Side-chain substitutions in a minibinder against the small subunit of 3-isopropylmalate dehydratase

The target is the small subunit of a bacterial 3-isopropylmalate dehydratase, an enzyme of leucine biosynthesis. The site spans several helices and adjoining loops, where nonpolar side chains lie among charged ones.

Target sequence: MKRQLGRAWVFGDDVDTDLIYHNKYLAETDPEQMPQYAFEYYPGMEEFAKEVKPGDFVVAGKNFGCGSSREHAVYCLKYAGVPCILAETCSRIYYRNAINNGYPVLFVKGLSQSIKAGEIRTGDLLEVDLDTGAIRVERTGQELYGDAVSDLERDIMRAGGLFQYMKLARNR

Starting binder, 74 residues: MTIREELKEIVIEEFEEFLKNGNPYVLYKEDGLEEYVENMLELFDQILEEIEFEDTEESREEFKNFVRMYLSLQ

Initially, the binder's second and third helices lie against target Leu162, Phe163 and Met166, while its first helix and the following loop meet target Arg92. All structures and changes in binding described here come from computation, not experiment. Each variant is made from and compared with the reference, the best design so far. Substituted residues always belong to the binder, and their contact partners to the target.

1. Tyrosine 25 to aspartate and valine 26 to glutamate alter a loop that grazes Cys66 and Gly67 and rests on Arg92, while isoleucine 47 to valine shortens a side chain against Leu162, Phe163 and Met166. The variant is a far poorer predicted binder. It has no reliable pose, possibly because both areas lose nonpolar surface.

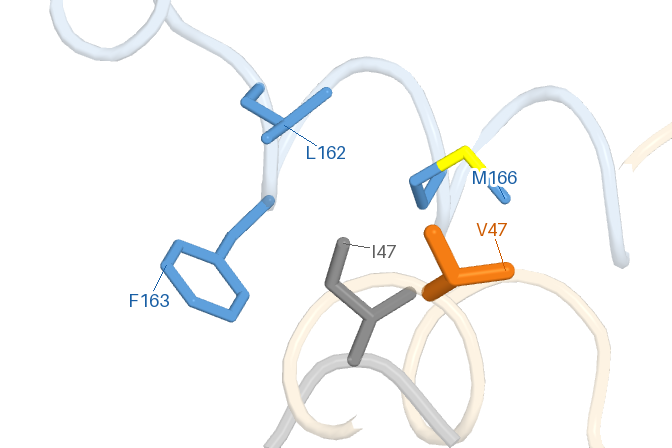
Isoleucine 47 to valine, overlaid on the reference pose by Leu162, Phe163 and Met166, with the old side chain gray, the new one orange and target residues blue. Each close-up shows one of several predicted models, with close polar atoms joined by dashes; a bond that most other predictions lack is treated as absent in the text.

2. In the first helix, phenylalanine 15 to tyrosine changes a residue without a steady partner, and phenylalanine 18 to alanine removes a ring lying on Arg92. The pair is predicted to be helpful and enters the reference. Tyr15 has no lasting contact and Ala18 only brushes Arg92, so the contacts leave the gain unexplained.

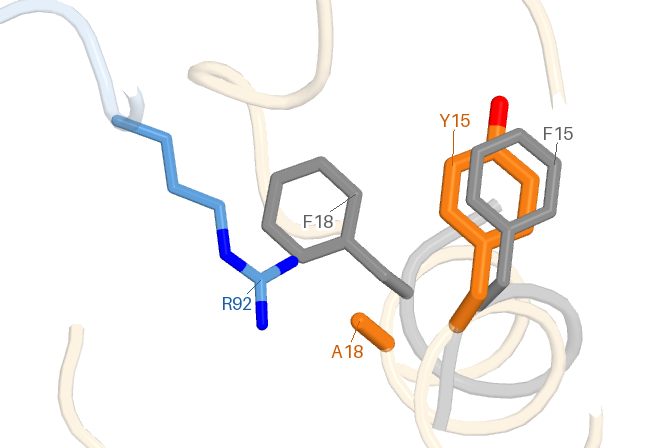
Phenylalanine 18 to alanine and phenylalanine 15 to tyrosine, with target Arg92.

3. Lysine 29 to leucine, at a loop position with no regular contact, accompanies isoleucine 51 to arginine, where the old residue meets Met166 and Arg170. Together they are predicted to be very harmful. No dependable complex emerges; a positive charge may be ill suited to a place beside target Arg170.

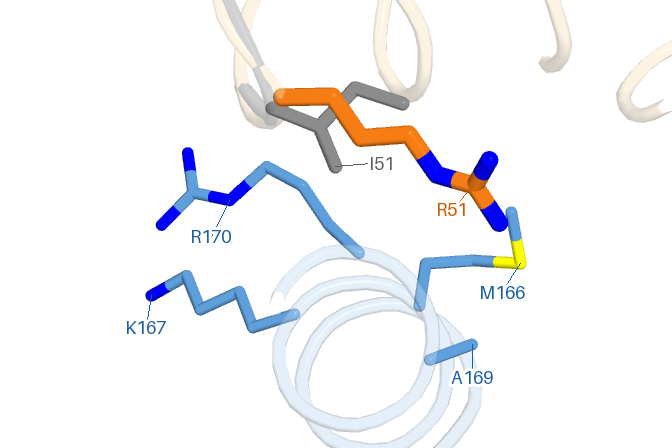
Isoleucine 51 to arginine, overlaid on the reference pose by target Met166, Lys167, Ala169 and Arg170.

4. Isoleucine 51 to glutamate changes the same contact with Met166 and Arg170, and glutamine 74 to proline replaces a terminal residue that touches Tyr95 and Phe107 and makes a backbone hydrogen bond to Arg92. The result is a much poorer predicted binder. Its placement is uncertain, and either charge at position 51 or proline's constrained backbone could be responsible.

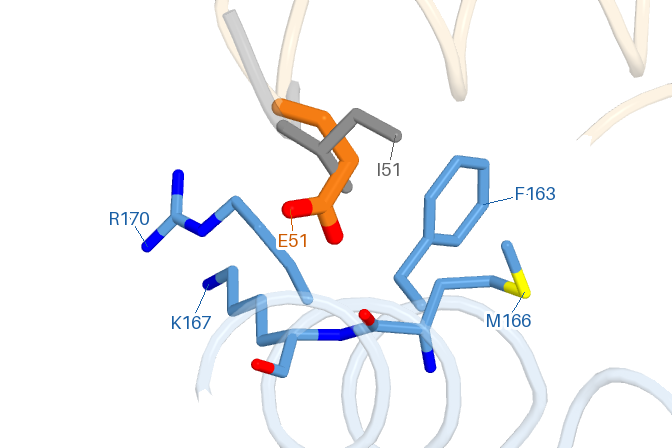
Isoleucine 51 to glutamate, overlaid on the reference pose by target Phe163, Met166, Lys167 and Arg170.

5. Glutamine 46 to glutamate and glutamate 50 to leucine change two second-helix residues that lie on Phe163; Glu50 also forms a salt bridge with Lys167. This combination is predicted to be strongly harmful. Without a trustworthy pose, the effect of adding one charge cannot be separated from that of removing the other.

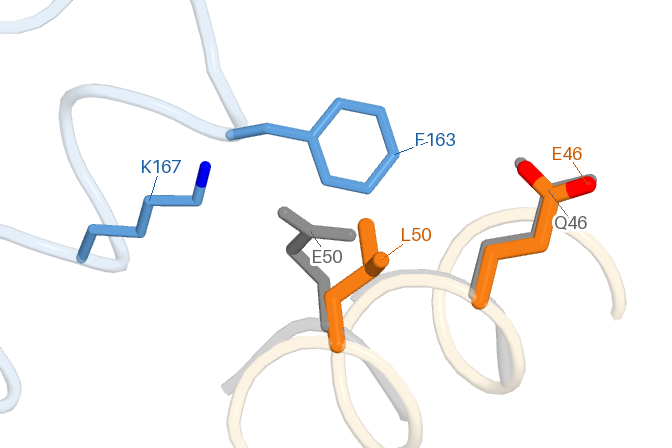
Glutamate 50 to leucine and glutamine 46 to glutamate, overlaid on the reference pose by target Phe163 and Lys167.

6. Glutamine 46 to tyrosine enlarges a neighbor of Phe163, and phenylalanine 66 to aspartate replaces a third-helix ring nestled among Leu152, Leu162, Tyr165 and Met166. This variant is a far poorer predicted binder. It finds no convincing placement, plausibly because burying a small carboxylate in that nonpolar patch is costly.

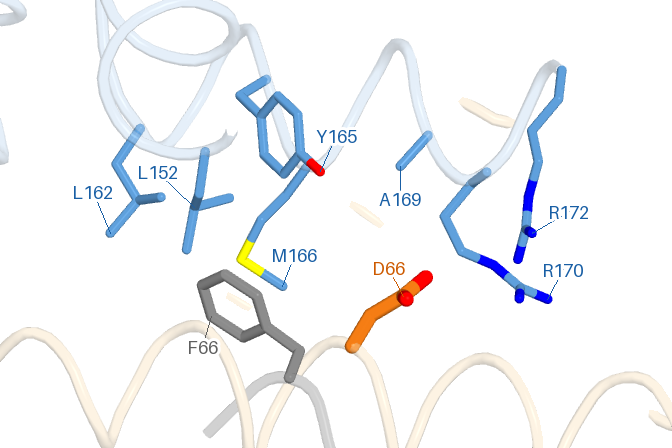
Phenylalanine 66 to aspartate, with target residues including Leu152, Leu162, Tyr165 and Met166.

7. Leucine 43 to asparagine affects second-helix packing against Leu162 and Phe163, and leucine 73 to lysine affects third-helix packing against Leu152 and Glu153. The pair is predicted to be harmless but brings no gain, so the reference stands. In a different pose, Asn43 hydrogen-bonds to Arg96, while Lys73 meets Tyr95, Phe107 and the Ala148 backbone and pairs with the charge of Glu153. These polar contacts may offset the lost packing.

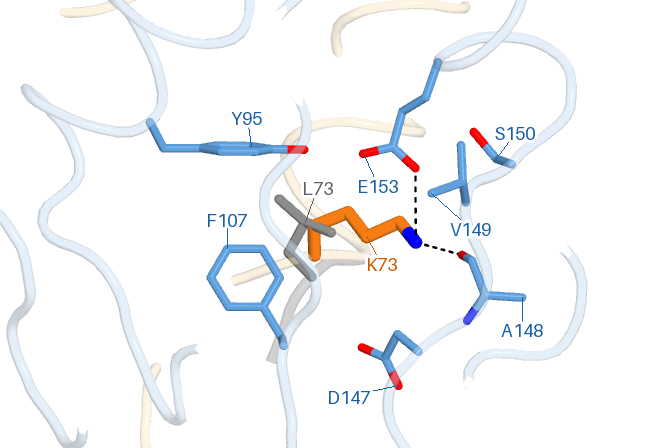
Leucine 73 to lysine, with the old binder overlaid on the new pose near target Tyr95, Phe107, Ala148 and Glu153.

8. Aspartate 31 to glutamate lengthens a loop residue with no steady partner, glutamate 50 to leucine revisits the contact with Phe163 and Lys167, and methionine 69 to lysine changes a marginal contact with Leu152. The variant is a better predicted binder and becomes the reference. Leu50 keeps both partners without the salt bridge, Glu31 grazes Ile93 and Lys69 grazes Leu152. Binder Leu73 gains target Tyr95, while binder Phe63 leaves Met166. No single substitution can be credited, but the salt bridge appears dispensable, which casts suspicion on Glu46 in variant 5.

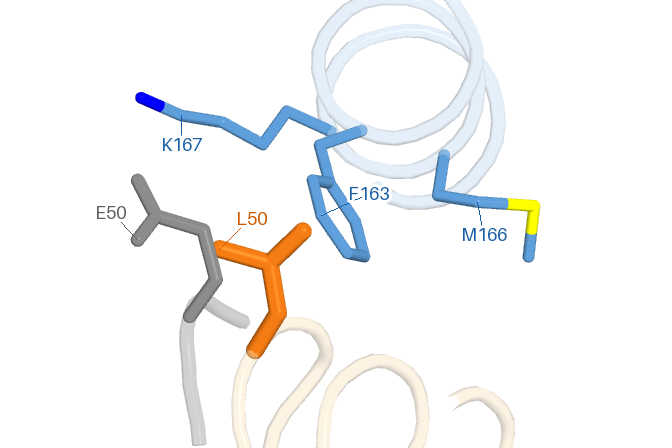
Glutamate 50 to leucine, with target Phe163, Met166 and Lys167.

9. Phenylalanine 66 to asparagine removes the ring from Leu152, Leu162 and Met166, and leucine 73 to valine trims a side chain touching Tyr95 and Leu152. These substitutions are predicted to be very harmful. No reliable pose remains, suggesting that the smaller residues leave the third helix too little nonpolar contact.

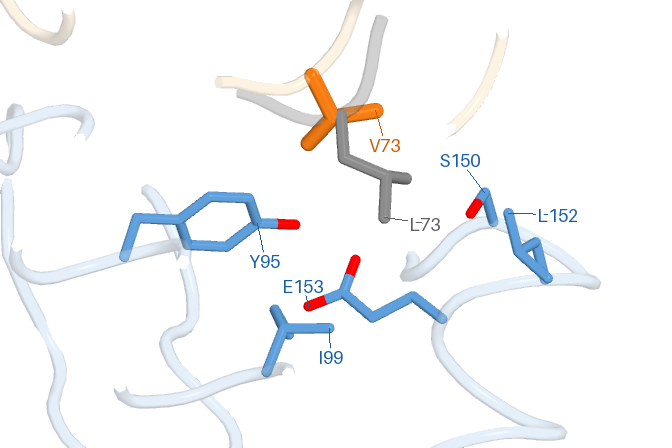
Leucine 73 to valine, overlaid on the reference pose near target Tyr95, Ile99, Leu152 and Glu153.

10. Asparagine 23 to phenylalanine and valine 26 to lysine alter the loop, where Asn23 has no steady partner and Val26 skims Arg92. Phenylalanine 66 to tyrosine adds a hydroxyl to the ring against Leu152, Leu162 and Met166. A much poorer predicted binder results. Phe23 brushes Arg92, and Lys26 reaches Cys90 and Phe107 and forms a salt bridge with Asp147, but Tyr66 retains only Met166. Binder Leu73 and Gln74 also lose target Tyr95, so looser packing may outweigh the new loop contacts.

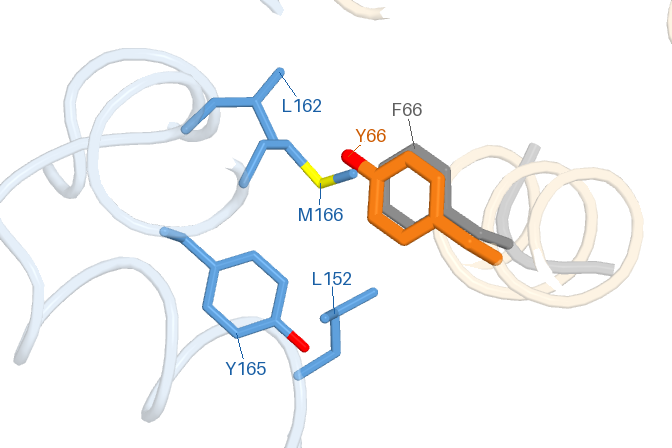
Phenylalanine 66 to tyrosine, with target Leu152, Leu162, Tyr165 and Met166.

11. Glutamate 30 to valine changes a loop residue lightly touching Gly67, Ser68 and Ile93, and leucine 71 to aspartate changes one whose backbone hydrogen-bonds to Arg96. The pair is predicted to be severely harmful. The pose is unresolved; aspartate, a poor helix former, may unsettle the third helix, although valine could also contribute.

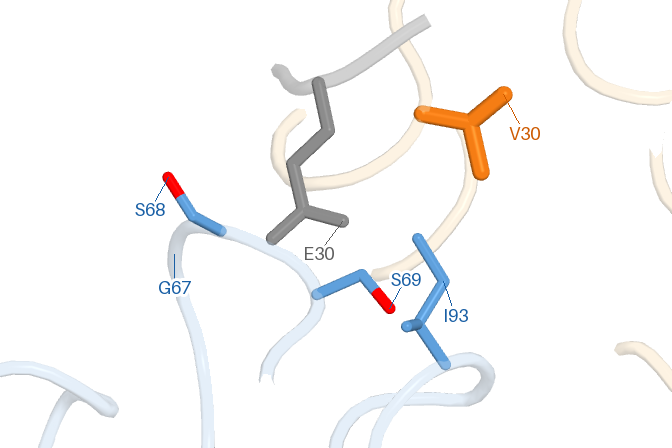
Glutamate 30 to valine, overlaid on the reference pose by target Gly67, Ser68, Ser69 and Ile93.

12. Phenylalanine 44 to tyrosine, at a second-helix position without lasting contact, accompanies glutamine 74 to phenylalanine, where the old residue lies on Tyr95 and Phe107. This is a better predicted binder, and both substitutions are carried forward. Tyr44 still lacks a partner, whereas Phe74 settles among Arg92, Tyr95, Arg96 and Ile99. Binder Tyr25 gains hydrogen bonds to target Cys90 and Asp147, though some third-helix contacts lapse. The terminal ring is the likelier cause, since it suits both nonpolar groups and the flat faces of arginines, but it is not tested alone.

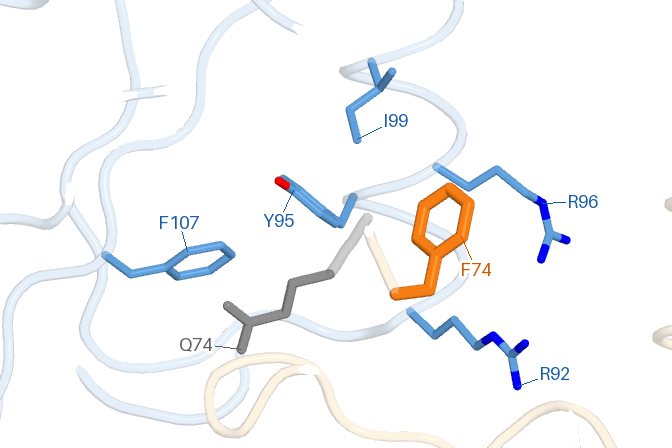
Glutamine 74 to phenylalanine, with target Arg92, Tyr95, Arg96, Ile99 and Phe107.

13. Proline 24 to glutamate replaces a loop residue just reaching Thr89, and glutamine 46 to glutamate puts a charge on the residue against Phe163. The substitutions are predicted to be harmful. Glu46 stays on Phe163, Glu24 has no steady partner, and binder Tyr25 loses its hydrogen bonds and its contact with target Phe107. Proline may hold the loop in shape, though Glu46 may carry a cost of its own.

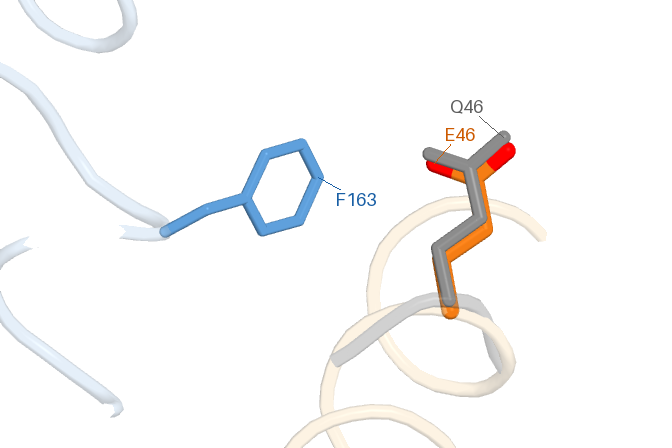
Glutamine 46 to glutamate, with target Phe163.

14. Proline 24 to tyrosine changes the same slight contact with Thr89, while tyrosine 36 to aspartate takes a second-helix ring off Arg92. The variant is a poorer predicted binder. Asp36 forms a salt bridge with Arg96, but Tyr24 finds no lasting contact and binder Tyr25 again loses target Cys90 and Asp147. That repeated loss supports a shaping role for proline.

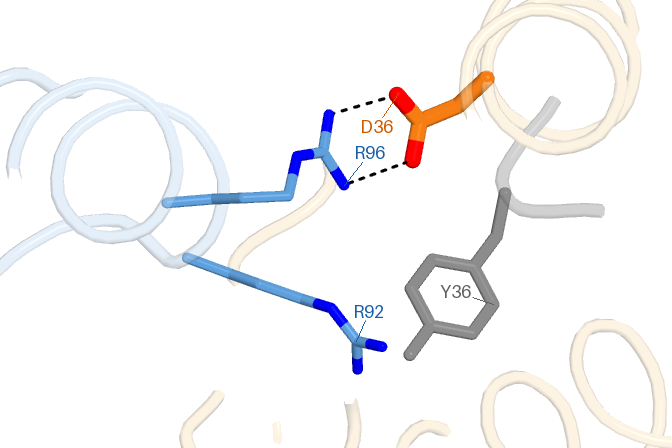
Tyrosine 36 to aspartate, with target Arg92 and Arg96.

15. Leucine 50 to tryptophan enlarges a residue contacting Phe163, Lys167 and, through its backbone, Arg170; lysine 69 to glutamate reverses a charge at the edge of Leu152. The pair is predicted to be neutral and is not retained. Trp50 lies on Phe163 and Lys167 and hydrogen-bonds to the Phe163 backbone, while Glu69 rests against Leu152. Both positions seem to accommodate varied side chains.

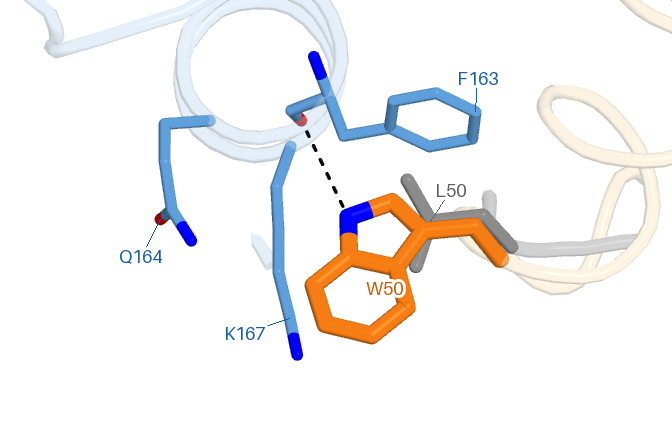
Leucine 50 to tryptophan, with target Phe163, Gln164 and Lys167.

16. Tyrosine 28 to glutamate removes a loop ring from Arg92, and phenylalanine 74 to aspartate removes the ring among Arg92, Tyr95, Arg96 and Ile99. Together they give a far poorer predicted binder. No credible pose is found, which suggests that opposite charge cannot replace aromatic packing around these arginines.

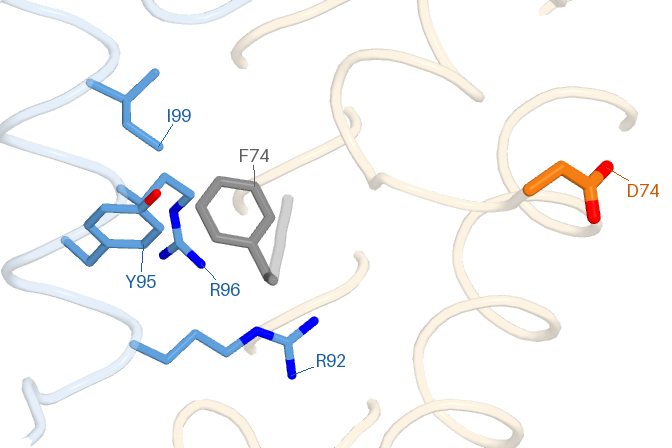
Phenylalanine 74 to aspartate, overlaid on the reference pose by target Arg92, Tyr95, Arg96 and Ile99.

17. Leucine 50 to phenylalanine alters the contact with Phe163, Lys167 and Arg170, and leucine 73 to tryptophan enlarges a residue against Ile99 and Glu153. This pair is predicted to be very harmful. The binder cannot be placed reliably. Because position 50 accepts tryptophan in variant 15, crowding at position 73 is the more plausible cause.

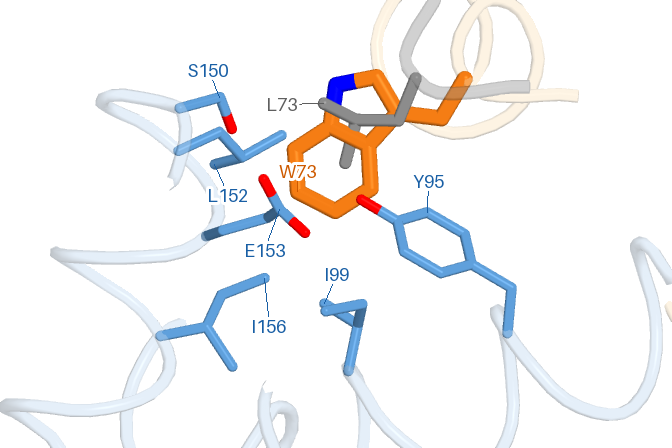
Leucine 73 to tryptophan, with target residues including Tyr95, Ile99, Leu152 and Glu153.

The best design of the series is variant 12, which also carries the substitutions of variants 2 and 8. It is a far better predicted binder than the starting design, and its interface is modelled with confidence.

Final sequence: MTIREELKEIVIEEYEEALKNGNPYVLYKEEGLEEYVENMLELYDQILELIEFEDTEESREEFKNFVRKYLSLF

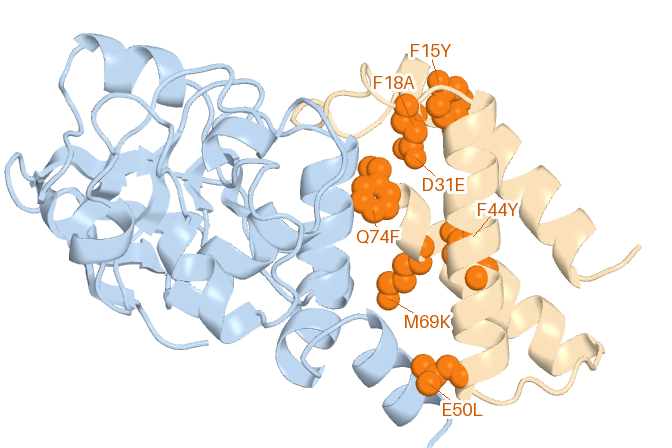
The final complex, with the target pale blue, the binder pale orange and side chains that differ from the start as orange spheres.

The predictions favor a nonpolar helical face over target Leu162, Phe163 and Met166, supplied by binder Leu43, Ile47, Ile51 and Phe66. Every variant that replaces Phe66 or charges position 51 fares far worse, although each carries other substitutions too. At the rim of this patch, neutral glutamine appears preferable to glutamate at binder position 46, while positions 50 and 69 are more permissive, and a salt bridge to target Lys167 seems unnecessary.

Around target Arg92, Tyr95, Arg96 and Ile99, the predictions favor aromatic packing from binder Phe74, with Tyr28 and Tyr36 also against Arg92, and a medium-sized leucine at position 73. Binder Glu31 pairs with target Arg96, and binder Tyr70 hydrogen-bonds to target Asn100. The favored binder loop keeps Pro24 and a nonpolar Val26, with Tyr25 and Leu27 bonding backbone to backbone with target Cys90. The changes to avoid, on this evidence, are acids in place of interface rings, charges within the nonpolar face, tryptophan at position 73 and loss of the loop's proline.